The target is an NAD(P)H-binding protein from Hyphomicrobiales.

Target sequence: MRISVIGATLGVGLALTNQARAAGHAVTAVGRSLPASLSPDLIHVQGTIEDPEVARRAVEGADAVAWCAGGHGFGPAFLKRVDWISRGTTSLIDAMRAEGVRRLAVVTGIGAGDSWGHGGALYDRLLLPLAVGALYADKDRQEAIVRASDLDWTIVRPGFLIDEPPRRRYGVHTDLTGLVAGPISRSDVADCLLRCLVDGEWLRETILICDSRTMA

Starting minibinder sequence: GAERYVRVASRLSEEEMREMLEEFRELFRTYGRTRDYRRIMRAAEENAGLPPEEFYRVIQRFLDENDPNNRDLRFLLMANAMLRAAYLQRQQ

The two are predicted to dock like this:
């Protein structure tokens, strides 16, 4: 199938692009900065998804879309109001509806929606208000926009991202009662996304995923 | 500046600060940054007596000299240092 990956150049999006291609799927790589060298089965769309024309090109010919863009750690999000995630999500959904593309998996994170309070004291009490609060306010708006759509969506909230090989040993949680999120590799987030997009798992669900080894 | 760090810390109990400082230690260990953690903790302890804005500038200069290009690491190290200084001041 053809998978459109929003935010494909690094992190989870790059991991998903690599895993999808290794599994024999075609990828449309979307981002503001993309490598110049591409394989024949990789379509490159450069630009911001907030631009309707970029969004149209991103979804053209796709069977499914993954949103992997939005923050790269604890940068200076506290310096500015963040709106580009929710605006980009609206632009993407509009383009998906216009092109008849229904399958959407969206990566948000701990702190969006009802996952607030599940990152542990350091994250919830210090890091969110200091650095990522504005970013996660926009991811919270993103989740609301996605849930309000009539698309076949999944919202994936990864735990704290680490760089490890894929282990396929992550837990999937819909009931967050008593949960404190642990780490998860970017490769395992990509594995989960590929299951959503290819195998149709977690249709119209919001899931929190983290490495089950560290939940003990 | 230091204002936002001071504001957040003012809402924390001493016990909460202790827990968060341990979580910082585990965070840096998990990401393979124990050396960076030790360096910043030493700098924070040596300068903990300074007023918050002056402390912030000293730590910022330290980070500029040691890790100028990794913004995520710099933010985490600054946040850890500011919390450590606030904790030490409460223990006097």
């Amino acid at each position: 199938m053809r998978i459109s990956v929003i935010g494909a150049t690094l992190g989870v999006g790059l991991a998903l692009t690599n895993q999808a291609r290794a599994a024999g799927h075609a990828v449309t790589a979307v981002g503001r900065s993309l490598p110049a060298s591409l394989s024949p089965d990789l379509i490159h769309v450069q630009g911001t998804i907030e631009d309707p024309e970029v969004a149209r090109r991103a979804v053209e010919g796709a069977d499914a879309v993954a949103w992997c863009a939005g923050g790269h750690g604890f940068g200076p999000a506290f310096l500015k109001r963040v709106d580009w995630i929710s605006r980009g999500t609206t632009s993407l959904i509009d383009a998906m509806r216009a092109e008849g593309v229904r399958r959407l998996a969206v990566v948000t994170g701990i702190g969006a929606g009802d996952s607030w309070g599940h990152g542990g004291a350091l994250y919830d009490r210090l890091l969110l208000p200091l650095a990522v609060g504005a970013l996660y306010a926009d991811k919270d708006r993103q989740e609301a926009i996605v849930r309000a759509s009539d698309l076949d969506w999944t919202i994936v909230r990864p735990g704290f991202l680490i760089d490890e090989p894929p282990r396929r040993r992550y837990g999937v949680h819909t009931d967050l009662t008593g949960l404190v999120a642990g780490p998860i590799s970017r490769s395992d987030v990509a594995d989960c996304l590929l299951r959503c997009l290819v195998d149709g798992e977690w249709l119209r669900e919001t899931i929190l995923i983290c490495d089950s080894r560290t939940m003990a | 500046g230091a204002e936002r760090y001071v504001r957040v810390a003012s809402r924390l109990s001493e016990e909460e600060m202790r827990e968060m400082l341990e979580e910082f230690r585990e965070l840096f260990r998990t990401y393979g940054r124990t050396r960076d953690y030790r360096r910043i903790m030493r700098a924070a302890e040596e300068n903990a007596g300074l007023p918050p804005e002056e402390f912030y500038r000293v730590i910022q200069r330290f980070l500029d000299e040691n890790d100028p290009n990794n913004r995520d690491l710099r933010f985490l190290l600054m946040a850890n240092a500011m919390l450590r200084a606030a904790y030490l001041q409460r223990q006097q």

All structures and outcomes described here are computed, and none has been measured in an experiment.

The first trial puts E16I in helix 2 of the starting binder, which has no reliable pose on the target. Is this variant predicted to bind worse than the parent, meaning the best design so far? Yes, worse. It finds no reliable pose either, so contacts cannot explain the difference, and the mutation is dropped.

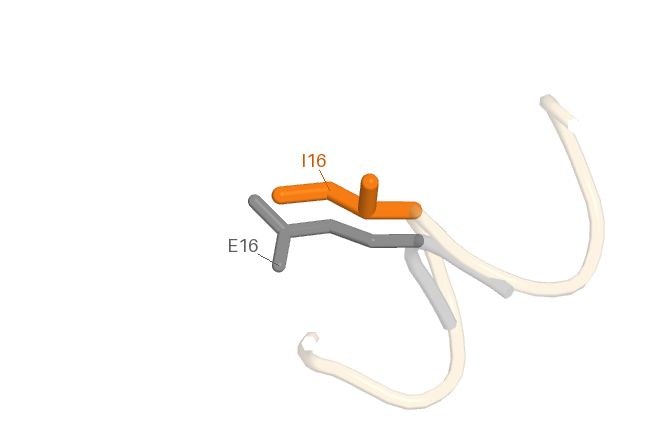
E16I, with the old binder laid onto the new pose and no target residue near enough to draw; close-ups show old side chains in gray, new ones in orange and target residues in blue. These views use one predicted model apiece and draw its polar contacts as dashes; the description keeps to bonds found in a majority of the models.

E26A removes a charge from helix 2 of the same unplaced parent. Is predicted binding tightened or loosened? Tightened, by the look of it. The binder now settles on the target, although A26 makes no lasting contact. Alanine may help indirectly, by favoring the helix or removing an awkward charge. This variant becomes the parent.

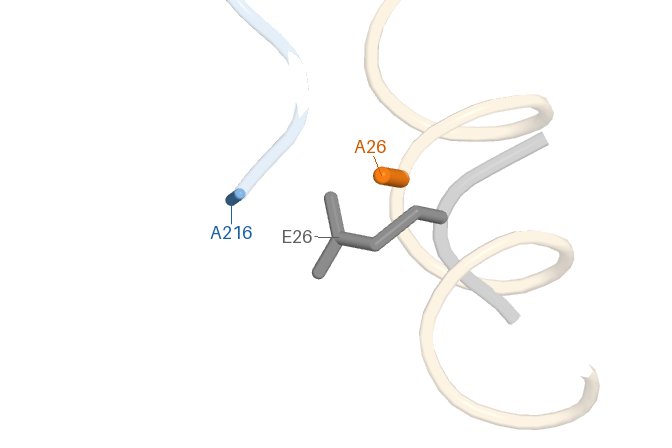
E26A beside target A216.

In helix 2, E23 rests against target L122 and hydrogen-bonds to its backbone, while F24 lies on target L122 and L126. Can you tell whether E23Q+F24V damages the modelled interface? Yes, binding likely suffers badly, and the pose becomes uncertain. Glutamine may accept the backbone hydrogen bond less well, and valine may be too short to cover the leucines, but the effects cannot be separated. Both are discarded.

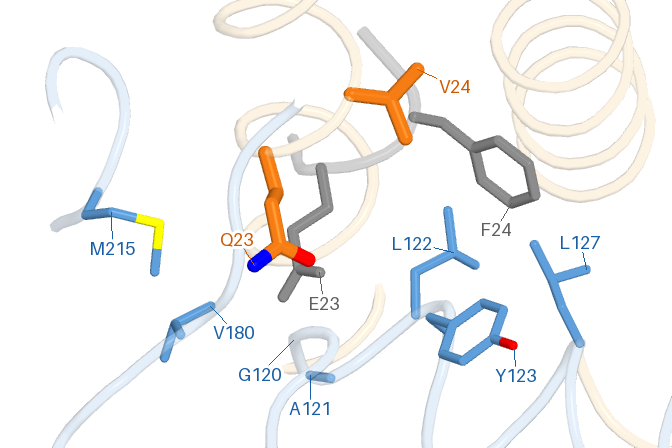
E23Q+F24V near target G120, A121, L122, Y123 and L127.

A9, in helix 1, has no consistent partner. Y31, in helix 2, sits against target F160, L161 and I162 and hydrogen-bonds to the backbone at F160 and L161. Is A9L+Y31M expected to bind worse? No, better. M31 gives up the tyrosine's contacts, but L9 reaches target L126, and binder V8 and F24 pick up target P129 and L127, respectively. Fuller coverage of this hydrophobic helix plausibly outweighs the lost hydrogen bonds. The pair carries forward.

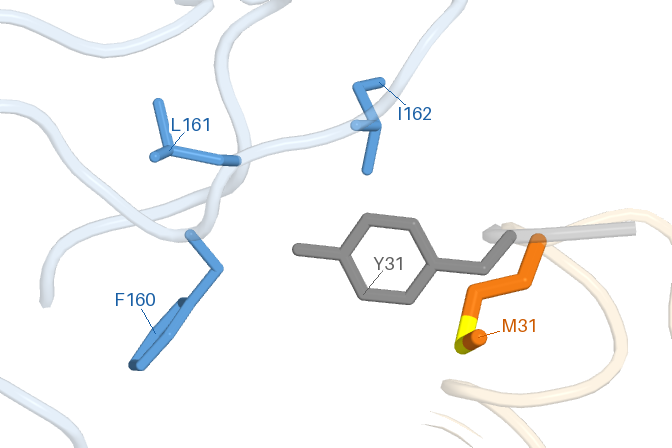
Y31M beside target F160, L161 and I162.

E16W+E23Y+D72W+F75W places large aromatics in helices 2 and 5. In the parent, E16 forms a salt bridge with target R125, E23 bonds to the target's L122 backbone, D72 touches target F74, and F75 nestles among target F74, L127, L130 and A131. Is binding tightened or loosened in the model? Loosened, and by a lot. No dependable pose remains, perhaps because the rings remove polar anchors and crowd places already filled. The parent stays.

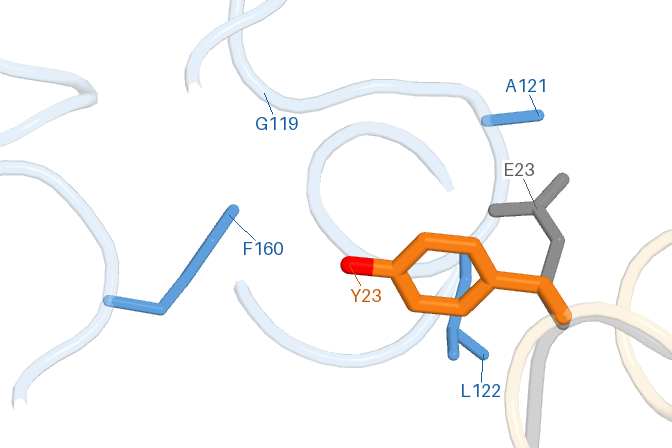
E23Y near target G119, A121, L122 and F160, with the variant laid onto the parent's pose.

Neither T30, in helix 2, nor D67, in a loop, holds a steady contact with the target. Would you expect T30I+D67P to damage the interface? No, it likely benefits predicted binding. I30 grazes target I162, E164, P183 and R213, while P67 stays clear. Isoleucine may add a little hydrophobic cover, and proline may stiffen the loop, but neither is tested alone. Both are kept.

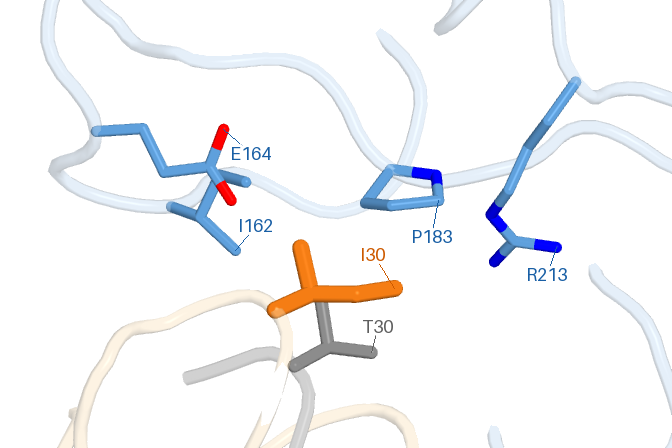
T30I with target I162, E164, P183 and R213.

L12, in the loop after helix 1, has no regular partner. In helix 2, E16 pairs with target R125, and M20 leans on target A121, L122 and R125. Is L12M+E16D+M20A predicted to bind worse? No, better. M12 now lies against target R125 and L126, D16 preserves the salt bridge, and A20 still meets A121 and L122. Binder E23 gains contact with target G120 and a hydrogen bond to the A121 backbone, although F24 lets go of target L127. The shorter side chains may allow helix 2 to sit closer. This is the new parent.

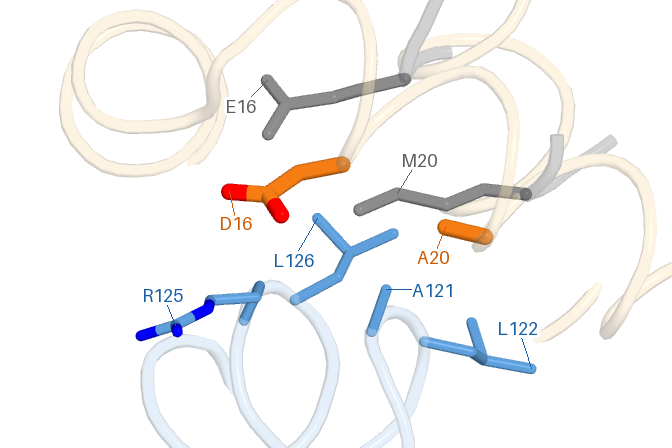
M20A+E16D with target A121, L122, R125 and L126.

Y5H+A20L+F24M+L27F alters hydrophobic contacts in helices 1 and 2. Y5 touches target L130, A20 meets A121 and L122, F24 covers L122 and L126, and L27 rests on F160. Does computed binding tighten or loosen? It appears to loosen sharply, leaving no trustworthy pose. Position 20 has accommodated methionine before, so leucine's size alone is a doubtful explanation. Reshaping so much of the surface at once may spoil the fit, and the set is rejected.

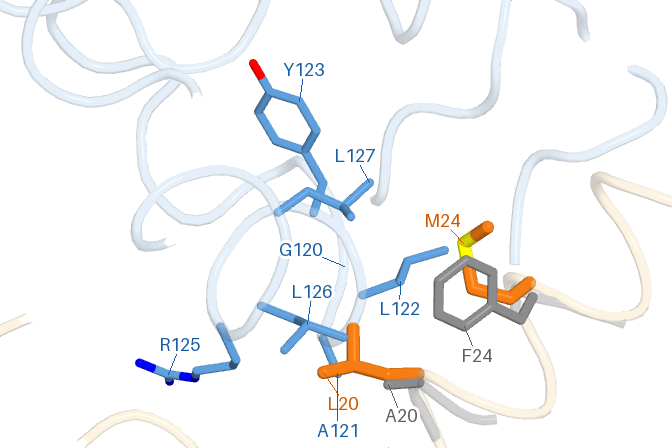
A20L+F24M near target A121, L122, R125, L126 and L127, with the variant laid onto the parent's pose.

Along helix 2, E19 just brushes target A121, and F24 spans target L122 and L126. Can you say whether E19D+F24Y harms the modelled interface? Yes, binding likely suffers. D19 keeps the faint contact, while Y24 retains L122 but loses L126. A polar hydroxyl may be unwelcome among these leucines, though the aspartate could contribute too. Neither is kept.

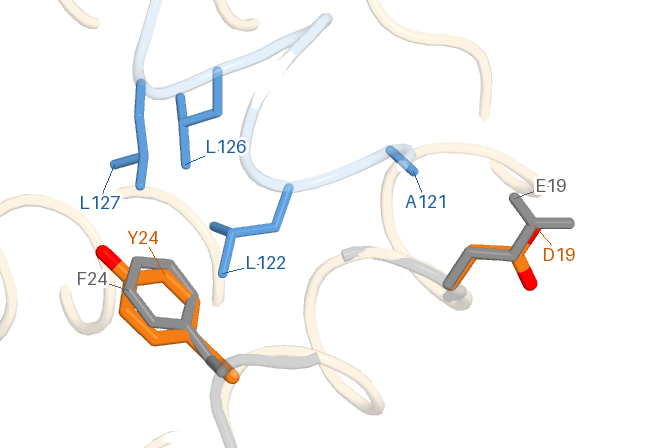
F24Y+E19D with target A121, L122, L126 and L127.

In the current parent, D16 pairs with target R125, I30 touches target T214, and L83, in helix 5, lies on target L126. Is D16M+I30N+L83Y expected to bind worse? Yes, far worse, and the model can no longer place it with confidence. Methionine cannot form the salt bridge, and both other mutations bring polar groups to hydrophobic positions, so any of them could be responsible. The parent is unchanged.

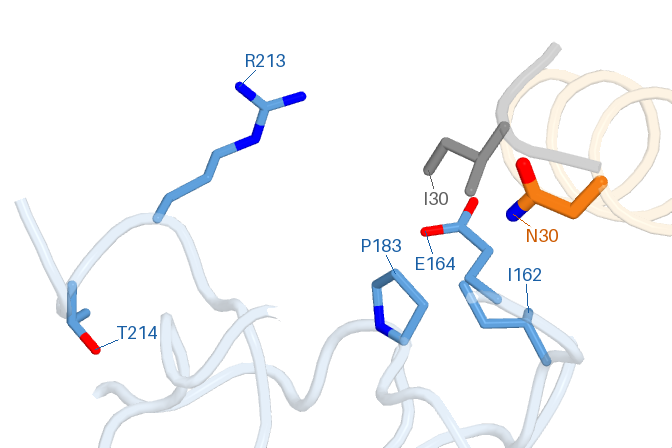
I30N near target I162, E164, P183, R213 and T214.

E22R+F24L+Q92R combines the helix 2 position covering target L122 and L126 with two that lack stable contacts, E22 in the same helix and Q92 at the C-terminus. Is predicted binding tightened or loosened? Seemingly neither. The arginines find no partner, L24 holds only L122, and binder E23 and A26 gain target M215. Since leucine gives up L126 just as tyrosine does, staying nonpolar may matter more at position 24 than keeping that contact. The variant is not adopted.

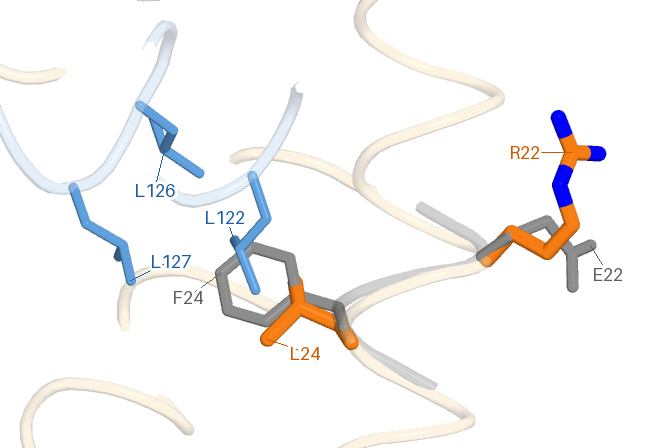
F24L+E22R with target L122, L126 and L127.

In helix 1, R4 touches target L79 and L130, and Y5 also meets L130. M12 lies on target R125 and L126, while E23 sits by target G120 and L122 and bonds to the A121 and L122 backbone. Would R4F+Y5T+M12L+E23I damage the interface in the model? Yes, binding likely suffers severely, with no credible pose left. Earlier parents dock with L12, making it a weaker suspect. Isoleucine's inability to make the glutamate's hydrogen bonds is a plausible cause, though the helix 1 mutations may share the blame. None survives.

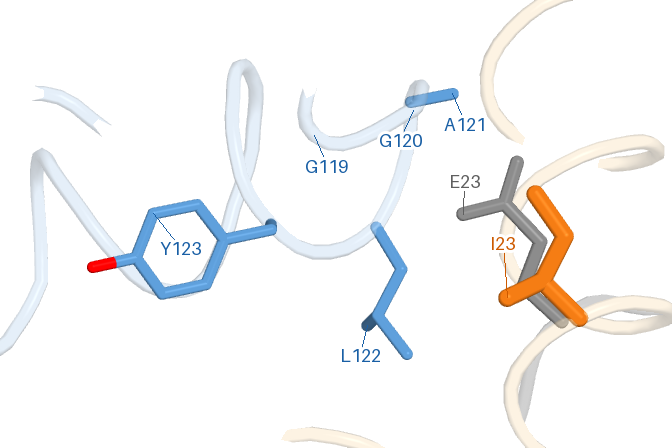
E23I near target G119, G120, A121, L122 and Y123, with the variant laid onto the parent's pose.

A43, in helix 3, and Y87, in helix 5, have no lasting target contacts. Is A43V+Y87F predicted to bind worse? No, about equally. V43 and F87 also stay out of the interface, which probably explains why these modest mutations matter so little. The parent remains.

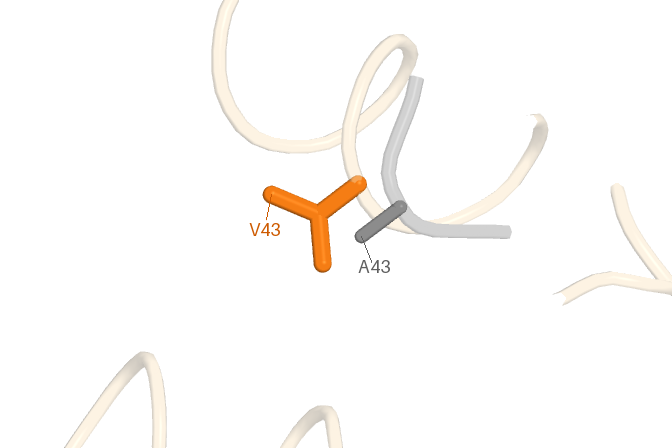
A43V, with no target residue near enough to draw.

M12Q changes only the loop residue lying against target R125 and L126. Is modelled binding tightened or loosened? Greatly loosened, by the look of it. Q12 keeps R125 but loses L126, and binder V8 and F24 lose L126 as well. Glutamine is about as long as methionine, so its polarity is the likelier problem, apparently unsettling the hydrophobic cluster around that leucine. Methionine stays.

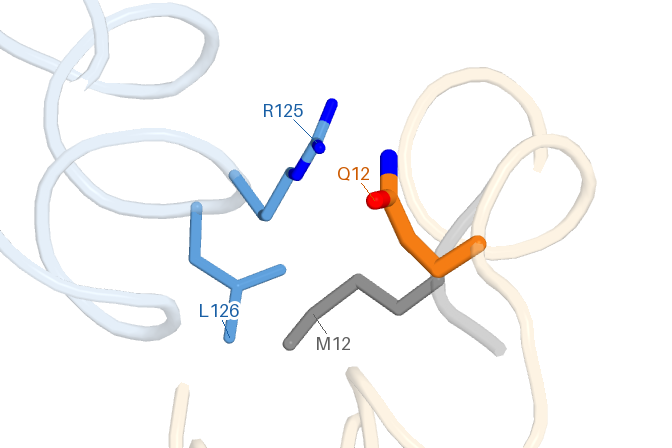
M12Q with target R125 and L126.

E22, in helix 2, and Q89, in helix 5, engage no target residue consistently. Do you expect E22R+Q89R to hurt the interface? No, predicted binding likely holds. Neither arginine engages the target, though binder A26 gains target M215. Extra positive charge here seems to make little difference, and the pair is set aside.

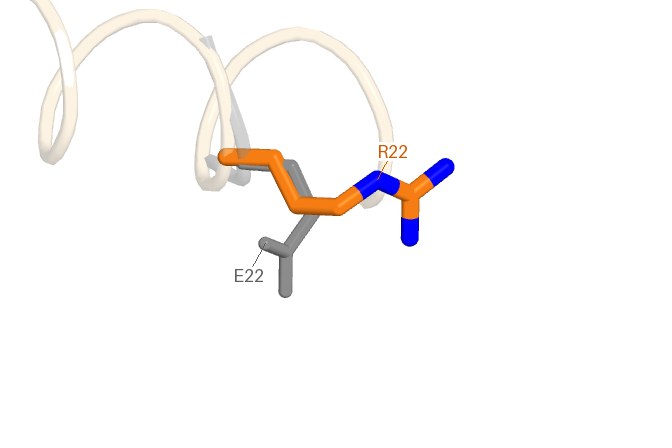
E22R, with no target residue in drawing range.

In E15D+E22R+D72Q+Q92R, only D72, in helix 5, starts with steady contacts: it touches target G73 and F74 and hydrogen-bonds to the F74 backbone. E15 and E22 lie in helix 2, and Q92 ends the chain. Is this variant predicted to bind worse? No, better. Q72 still meets F74, reaches target F160 and now bonds to the backbone of target L161, while binder E23 adds target M215. The other new residues have no steady partners. The longer, neutral glutamine is an appealing explanation, since both arginines have appeared in neutral trials, but it is never tested alone. The whole set is kept.

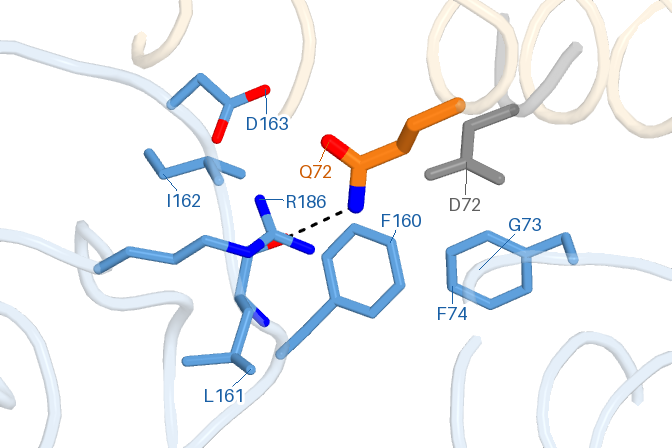
D72Q with target G73, F74, F160, L161 and I162.

That variant is the best overall, with a confidently modelled interface and far better predicted binding than the start.

Final sequence: GAERYVRVLSRMSEDDMREALREFRALFRIMGRTRDYRRIMRAAEENAGLPPEEFYRVIQRFLDENPPNNRQLRFLLMANAMLRAAYLQRQR

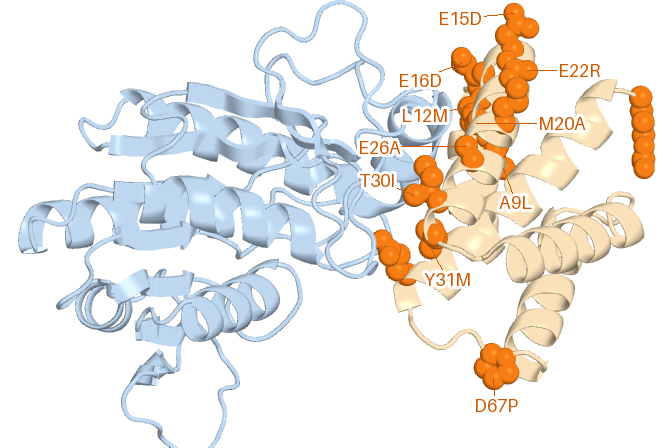
The final complex, with the target in pale blue, the binder in pale orange and side chains that differ from the start as orange spheres.

The predictions favor a binder that covers the target's helical stretch from A121 to A131 with hydrophobic side chains. Binder V8, L9, M12, F24 and L83 surround target L126, while Y5 meets L130, and F75 and L76 cover L127. Position 12 gives the clearest evidence, with methionine strongly preferred to glutamine. Position 24 suits phenylalanine and appears to tolerate leucine, and a small alanine fits at 20. Nonpolar L27, I30 and M31 extend the interface over target F160, I162 and P183.

Polar anchors complete the favored arrangement: an acid at 16 for target R125, glutamate at 23 for the backbone of target A121 and L122, and glutamine at 72 for that of target L161. R4 also bonds to the target's L130 backbone. The predictions argue against polar groups in the cluster around target L126, and against replacing the acids at 16 and 23 with uncharged residues, although most of that evidence comes from combined mutations. Added positive charge away from the interface shows no clear predicted benefit.